# Fitting a minibinder to the helical surface of a DinB family protein

The site on this DinB family protein from Planctomycetaceae posed a problem of mixed chemistry. Its helices presented small and aliphatic side chains interspersed with polar groups and an arginine, and the chain ended in a phenylalanine. A binder had to cover the nonpolar surface without stranding polar groups away from water.

Target sequence: MKVQDAIKAAGVVPGFLWKAYIEDLTDDDMMVRPVEGANHIKWQIGHILVSQVGLVEAVCPGKMPALPEDFADAYTKETASSDDPSAFDSKEDLIRIADEQAAAINAIVDGLSDEELEKPMPEKFQRFGPDVAHLFAFLPSHWTMHAGQWAIIRRKLGKPPLF

Starting minibinder, 90 residues: SDFLNEEEAIEFFELLIKFAKKVGKDKFIKAMEKVMKELGEEEDFKAYRKAFEETGGEELTPGETAVFFYGAIQADPKLQRKFMEFLKKQ

Backbone model:
């Protein structure tokens, strides 16, 4: 099995999982917080999308598709406290951008040689893994970290448990 | 390579959920702690445990609890392999 295929395999379950958790949520449901002071789903997804660009660009400059103009400005520490739905992108647009990034990440991984994947991560990024391959394998886990909180939101909304 | 293929990744997730439902939330979390400590990841476990408690994780089912902690395991292929070996013995 090629390392590139294994890296892409790491995204299969997380990709299914985070989409399954929000499939039956309305756009307004995406603004619900698991507890007071925690982030709502729209902010969490936007944060992930901004973070993925930053992380991938750090190891593969110029490869990620550009986010929409001013997208990152909506997903900052300062905006996390906002409950204004008009300050954030729609559920539909967030999913569309996420799908574009997932496809781009898979294409980038396919285009990387084994030597490029084995390059050590810079010290400040080594918490994500020892090399470029591990960074790419980490990206799906960021989604599951946030999606784990969404079960609490689903409970607040009266949705059935998925697992 | 330490990385799981697609079939192994799906199997790992299914085994993880099945184990959590079989033993319950408390024993699942203790198993997570044990495996992560054995690989030197105790501080990451504490961070996940703290986040779990702070977001109302005590209200979750055993399966939902497994999904919450899955991100910690999935991020590290060595941890995934170690936990998969543990799960297959259960």
């Amino acid at each position: 099995m090629k390392v590139q295929d294994a890296i892409k395999a790491a995204g299969v379950v997380p990709g299914f999982l985070w989409k399954a958790y929000i499939e039956d949520l309305t756009d307004d449901d995406m603004m619900v917080r698991p507890v007071e002071g925690a982030n709502h789903i729209k902010w969490q997804i936007g944060h992930i999308l901004v973070s993925q660009v930053g992380l991938v660009e750090a190891v593969c400059p110029g490869k990620m598709p550009a986010l929409p103009e001013d997208f990152a400005d909506a997903y900052t520490k300062e905006t996390a406290s906002s409950d204004d739905p008009s300050a954030f992108d729609s559920k539909e647009d967030l999913i569309r951008i996420a799908d574009e990034q997932a496809a781009a990440i898979n294409a980038i991984v396919d285009g990387l040689s084994d030597e490029e994947l084995e390059k050590p991560m810079p010290e400040k990024f080594q918490r994500f893994g020892p090399d470029v391959a591990h960074l790419f394998a980490f990206l799906p886990s960021h989604w599951t970290m946030h999606a784990g909180q969404w079960a609490i939101i689903r409970r607040k909304l009266g949705k059935p448990p998925l697992f | 390579s330490d990385f799981l293929n697609e079939e192994e990744a799906i199997e790992f997730f299914e085994l993880l959920i099945k184990f959590a439902k079989k033993v319950g939330k408390d024993k699942f979390i203790k198993a997570m702690e044990k495996v992560m400590k054995e690989l030197g990841e105790e501080e990451d476990f504490k961070a996940y445990r703290k986040a779990f408690e702070e977001t109302g994780g005590e209200e979750l089912t055993p399966g939902e609890t497994a999904v919450f902690f899955y991100g910690a395991i999935q991020a590290d292929p060595k941890l995934q392999r170690k936990f998969m070996e543990f799960l297959k013995k259960q």

Structures and binding effects alike were computed, so they are plausible estimates that no experiment has checked. Each candidate was made by substitution in the running best, initially the starting binder.

## Helix 4 and the binder's amino-terminal region

The first candidate changed Glu59 to Asp and Val67 to Ala, and it ranked lower. Loop position 59 bonded to target Arg155 through its backbone, which Asp preserved. Val67, in helix 4, had rested against target Leu17, Tyr21 and Phe163, whereas Ala reached only Phe163. An underfilled hydrophobic patch was a likely explanation, although the substitutions were not separated.

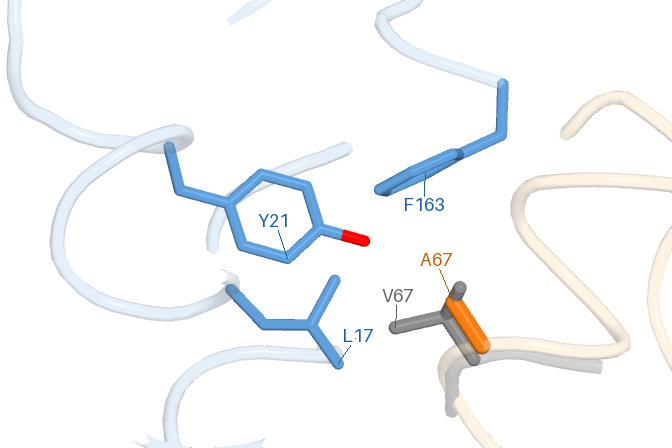
Val67 to Ala beside target Leu17, Tyr21 and Phe163, with the old side chain gray, the new one orange and target residues blue. Dashes in these pictures mark polar contacts in a single prediction; the text goes by what most predictions agree on, which may be fewer bonds.

With Phe3 to Ser and Phe68 to Asn, predicted affinity fell. Phe3, in the opening loop, had covered target Ala6 and His134, and Phe68 in helix 4 had lain over target Gly148 and Gln149. Both replacements only grazed the target. A glycine leaves room for a ring to lie close to a helix, and small polar side chains probably buried too little surface at one or both sites.

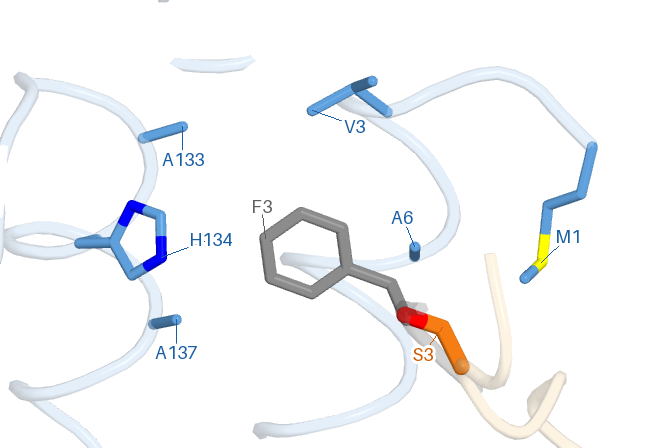
Phe3 to Ser, with target residues including Met1, Ala6 and His134.

Changing Phe13 to Met and Val67 to Ile was expected to reduce affinity greatly. From helix 1, Phe13 had spanned target Val13, Leu17 and Phe163, and Met lost the last of these. Ile67 kept target Leu17 and Phe163 but lost Tyr21. Both replacements were nonpolar, suggesting that this patch was sensitive to shape as well as hydrophobicity.

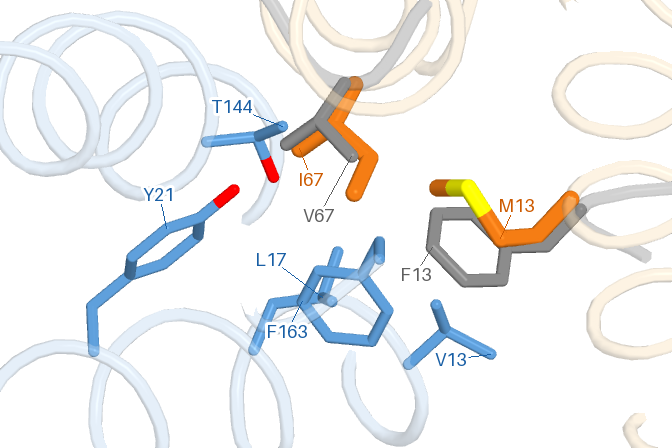
Val67 to Ile and Phe13 to Met, near target Val13, Leu17, Tyr21 and Phe163.

The candidate with Ala9 to Tyr and Glu64 to Pro ranked far lower. Tyr9 in helix 1 gained contact with target Ala9 and Ala10. In helix 4, Pro64 kept target Ala151 but gave up Pro161 and the salt bridge to Arg155. Hydrogen bonds from binder Glu59 and Thr61 to target Arg155 and Phe163 also disappeared. Proline has neither a charge nor a backbone NH, and it may have disrupted this whole polar network.

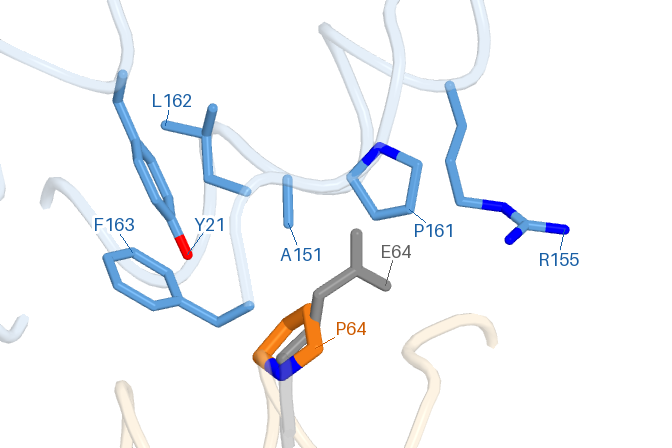
Glu64 to Pro, near target Ala151, Arg155, Pro161 and Phe163.

Phe3 to Tyr with Tyr70 to Phe gave a binder predicted to bind more weakly. Phe70 in helix 4 retained the tyrosine's contacts with target Val13, Pro14, Leu17 and Thr144. Tyr3 kept target Ala6 but exchanged His134 for Val3. The visible change was thus at position 3, though a cost from removing the hydroxyl at 70 could not be excluded.

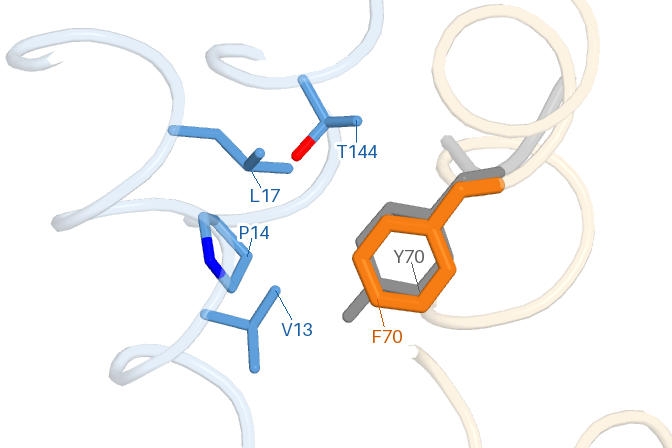
Tyr70 to Phe against target Val13, Pro14, Leu17 and Thr144.

When Glu6 went to Lys and Gln74 to Asn, predicted affinity rose, and this candidate replaced the starting design as the running best. Glu6 in helix 1 had leaned on target Val12, which Lys only skimmed. Asn74 in helix 4 stayed against target Ser141 but lost Pro14 and the hydrogen bonds to the backbones of target Ala10 and Ser141. These thinner contacts did not explain the gain.

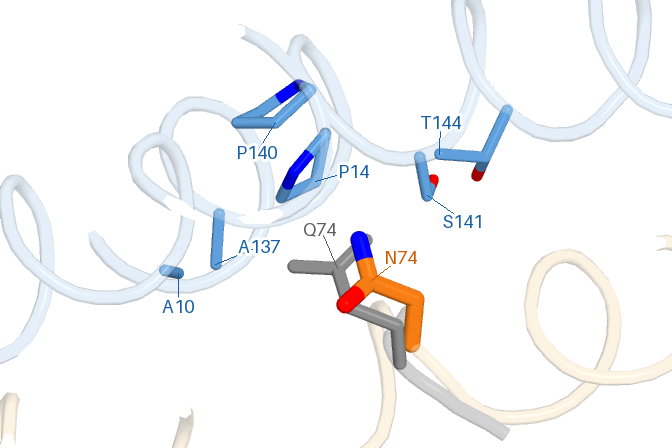
Gln74 to Asn, near target Ala10, Pro14, Ser141 and Thr144.

Lys6 to Arg with Tyr70 to Leu left predicted affinity about the same, and neither was kept. Arg6 regained target Val12, while Leu70 held target Thr144 but withdrew from Val13 and Leu17. Either the changes offset each other or the ring at 70 contributed less than its contacts implied.

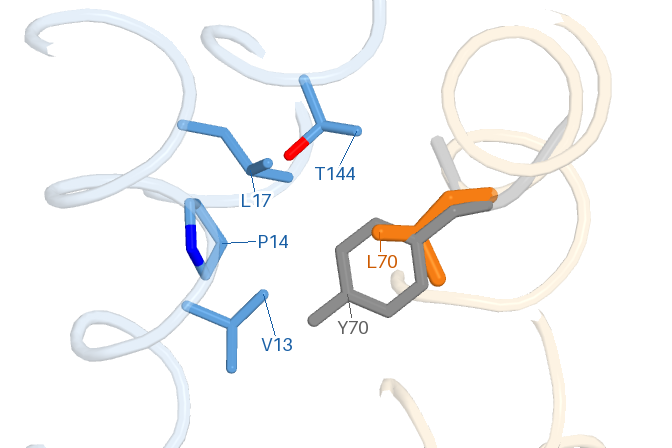
Tyr70 to Leu beside target Val13, Pro14, Leu17 and Thr144.

## The opening loop, helix 1 and the target's tail

Phe3 to Met, made alone, ranked about level and was not carried forward. The ring in the running best met target Val3, Ala6, Ala133, His134 and Ala137, while Met settled against target Ala6 and Ile7. This part of the site apparently accepted a flexible nonpolar side chain in a different arrangement.

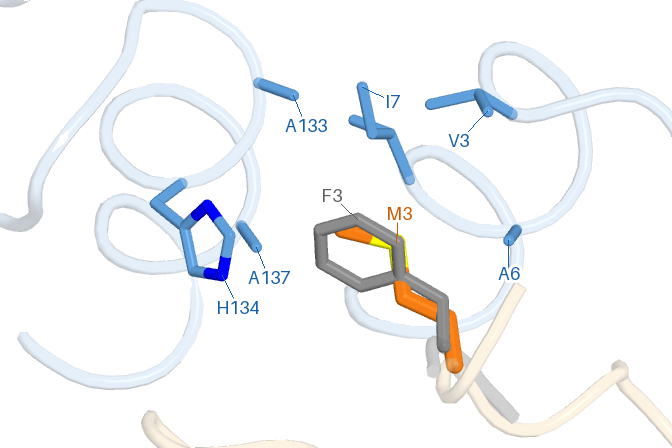
Phe3 to Met among target Val3, Ala6, Ile7, Ala133, His134 and Ala137.

Predicted affinity was essentially unchanged by Leu4 to Phe, so Leu stayed. Both side chains merely brushed target Met1, Ala6 and Ala9 from the loop, leaving the larger ring little to bury. Hydrogen bonds appeared from binder Asn74 and Ala75 to target Ser141, without evident benefit.

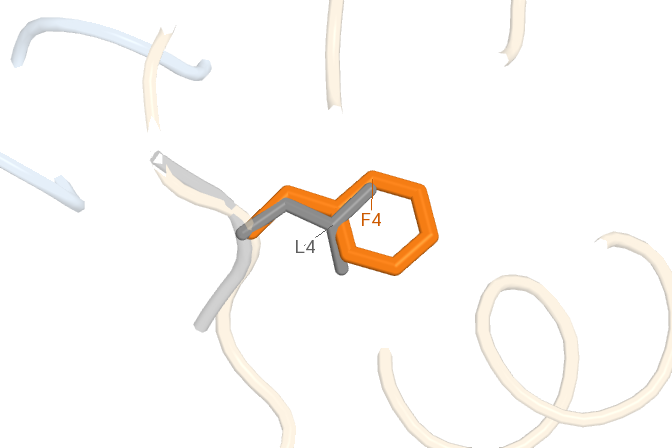
Leu4 to Phe, with no target residue near enough to be drawn.

Phe13 to Met on its own was predicted to bind far more weakly. Met retained target Val13 but lost both Leu17 and Phe163. The rigid ring probably bridged the target's helix and its terminal phenylalanine in a way that a narrow, flexible chain could not. This substitution could therefore have accounted for the earlier drop alongside Ile67, whose own effect remained unknown.

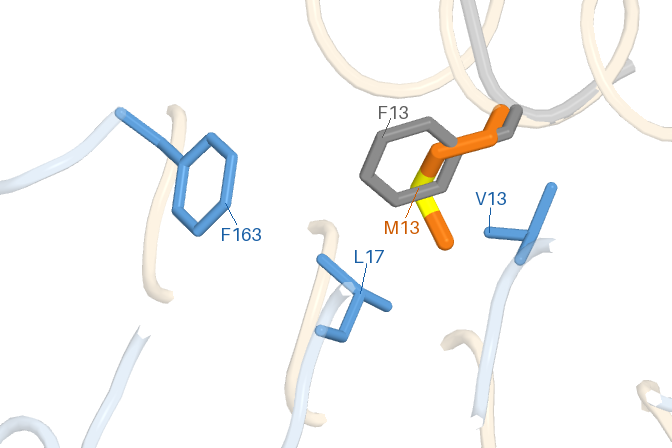
Phe13 to Met facing target Val13, Leu17 and Phe163.

Leu4 to Glu together with Glu64 to Asp ranked lower. Asp64 formed hydrogen bonds to target Tyr21 and the Phe163 backbone but lost the salt bridge to target Arg155, presumably for lack of reach. Glu4 remained peripheral, while neighbouring binder Phe3 lost target Ala6, Ala133 and His134. Either disturbance could have been responsible.

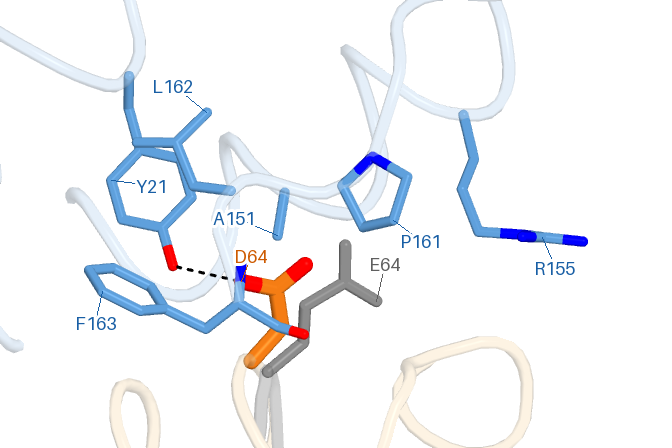
Glu64 to Asp, near target Tyr21, Ala151, Arg155 and Phe163.

## Helices 3 and 4 and the interface rim

Thr55 to Leu with Ala72 to His was expected to enhance affinity, and both entered the running best. Leu55 in helix 3 met target Gln149 as Thr had, but offered more nonpolar surface. His72 in helix 4 reached target Met145, where Ala had made no lasting contact. Extra burial at either position may have helped.

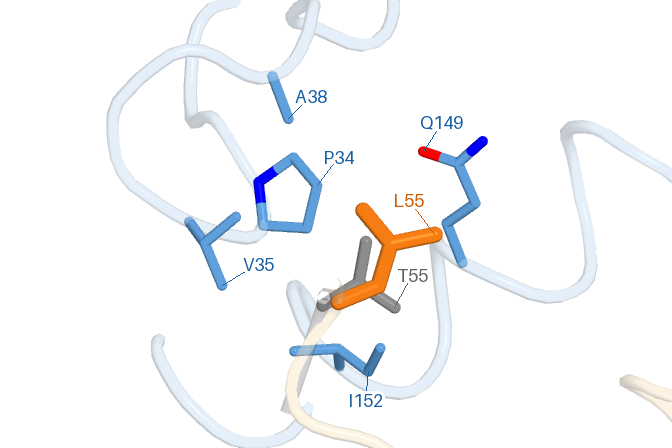
Thr55 to Leu, near target Pro34, Val35, Ala38, Gln149 and Ile152.

With Asn74 to Gln alone, predicted affinity rose, and Gln was kept. The longer amide retained target Ser141 and a hydrogen bond to Thr144 that Asn had by then acquired. It also reached target Pro14 and bonded to the Ala10 backbone, suggesting that length helped it span the two target helices. In hindsight, Lys6 seemed the likelier source of the earlier paired gain, although the surrounding sequence had since changed.

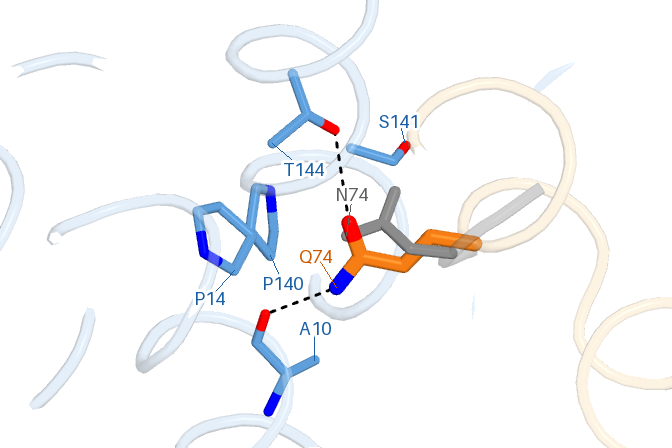
Asn74 to Gln, near target Ala10, Pro14, Ser141 and Thr144.

The candidate carrying Ala9 to Gln and Tyr70 to Leu was predicted to bind more tightly and became the running best. Gln9 lay against target Ala9 and Ala10, where the binder's alanine had made little contact. Leu70 again held only target Thr144. Nearby, binder Lys6 met target Val12, and binder Gln74 added contact with target Thr144 while losing its bond to Ala10. Because Leu70 had earlier belonged to a neutral pair, Gln9 was a plausible contributor, but it was never tested alone.

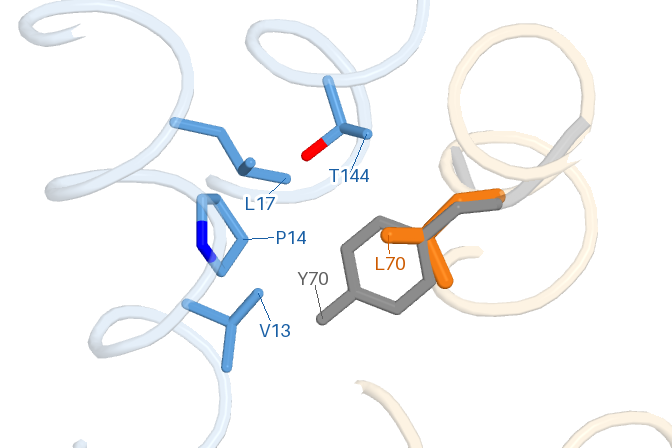
Tyr70 to Leu, with target Val13, Pro14, Leu17 and Thr144.

Predicted affinity fell sharply with Leu55 to Gln and Phe68 to Ile. Gln55 still met target Gln149, whereas Ile68 kept target Gly148 and lost Gln149. A branched side chain may have covered this shallow surface less well than a flat ring, consistent with the earlier Asn68 candidate. Added polarity at 55 could also have mattered.

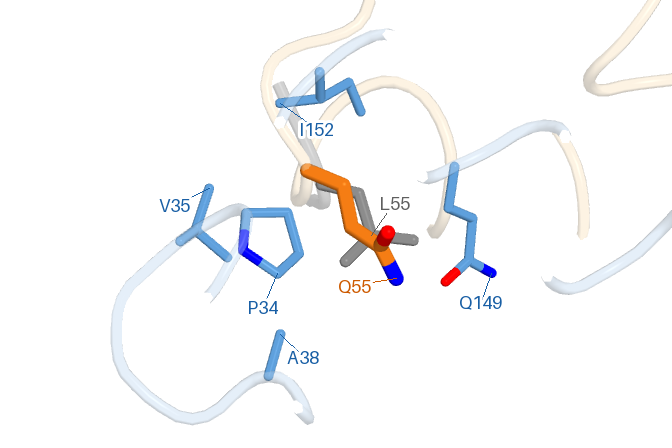
Leu55 to Gln, near target Pro34, Val35, Ala38, Gln149 and Ile152.

Asn5 to Ile combined with His72 to Val ranked far lower. The binder sat differently on the target: loop residue 5 moved from target Met1 to Phe16, and binder Phe3 followed, leaving target Ala6, Ala133 and His134. Val72 scarcely reached target Met145, which binder Met32 and Val35 now contacted. A new hydrophobic residue may have drawn the loop away, or the shorter side chain at 72 may have let the binder move.

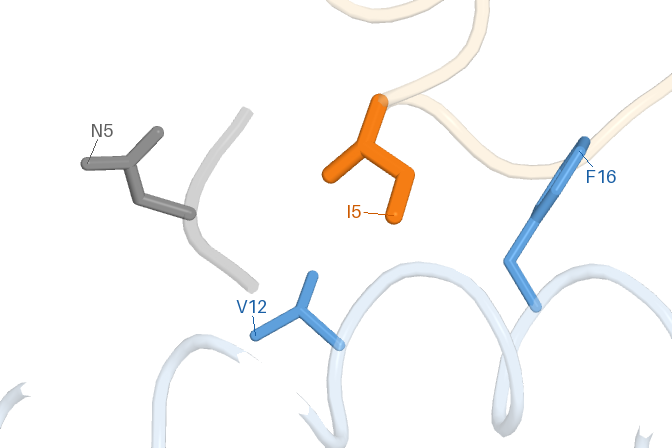
Asn5 to Ile near target Val12 and Phe16, with the old binder superimposed on the new binding position.

## The assembled interface

The best design overall was the candidate that introduced Gln9 and Leu70. It ranked far higher than the start, with a confidently predicted interface. It carried Glu6 to Lys, Ala9 to Gln, Thr55 to Leu, Tyr70 to Leu and Ala72 to His, with position 74 back at its original Gln.

Final sequence: SDFLNKEEQIEFFELLIKFAKKVGKDKFIKAMEKVMKELGEEEDFKAYRKAFEELGGEELTPGETAVFFLGHIQADPKLQRKFMEFLKKQ

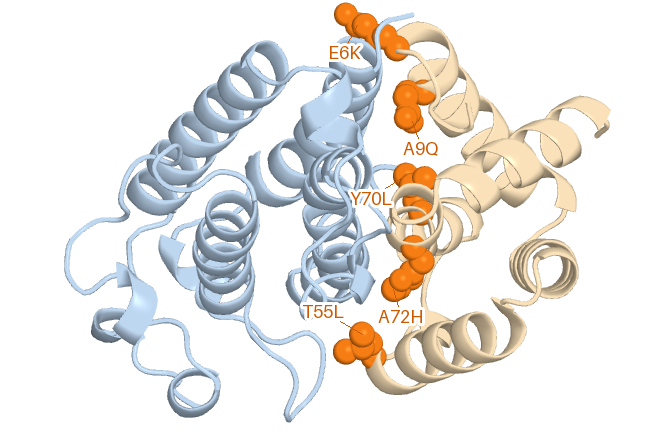
The whole final complex, with the target pale blue, the binder pale orange and side chains that differ from the start as orange spheres.

The predictions favored a closely shaped hydrophobic centre. The clearest requirement was binder Phe13, spanning target Val13, Leu17 and Phe163. Paired substitutions also supported keeping Val67 beside target Tyr21, a flat ring at 68 over target Gly148 and Gln149, and an acid at 64 long enough to reach target Arg155.

Around that centre, they favored Gln over Asn at binder position 74 and, with less certain individual credit, Lys6, Gln9, a nonpolar Leu55 and His72 against target Met145. Binder position 3 accepted Phe or Met, position 4 accepted Leu or Phe, and position 70 did not need a ring.

The change most clearly to avoid was Met at 13. Candidates also ranked lower when they included small or polar replacements at 3, 67 or 68, Pro or Asp at 64, Gln55 with Ile68, or Ile5 with Val72. Across this site, predicted affinity appeared to depend on side-chain shape and reach, and preserving chemical class alone was often insufficient.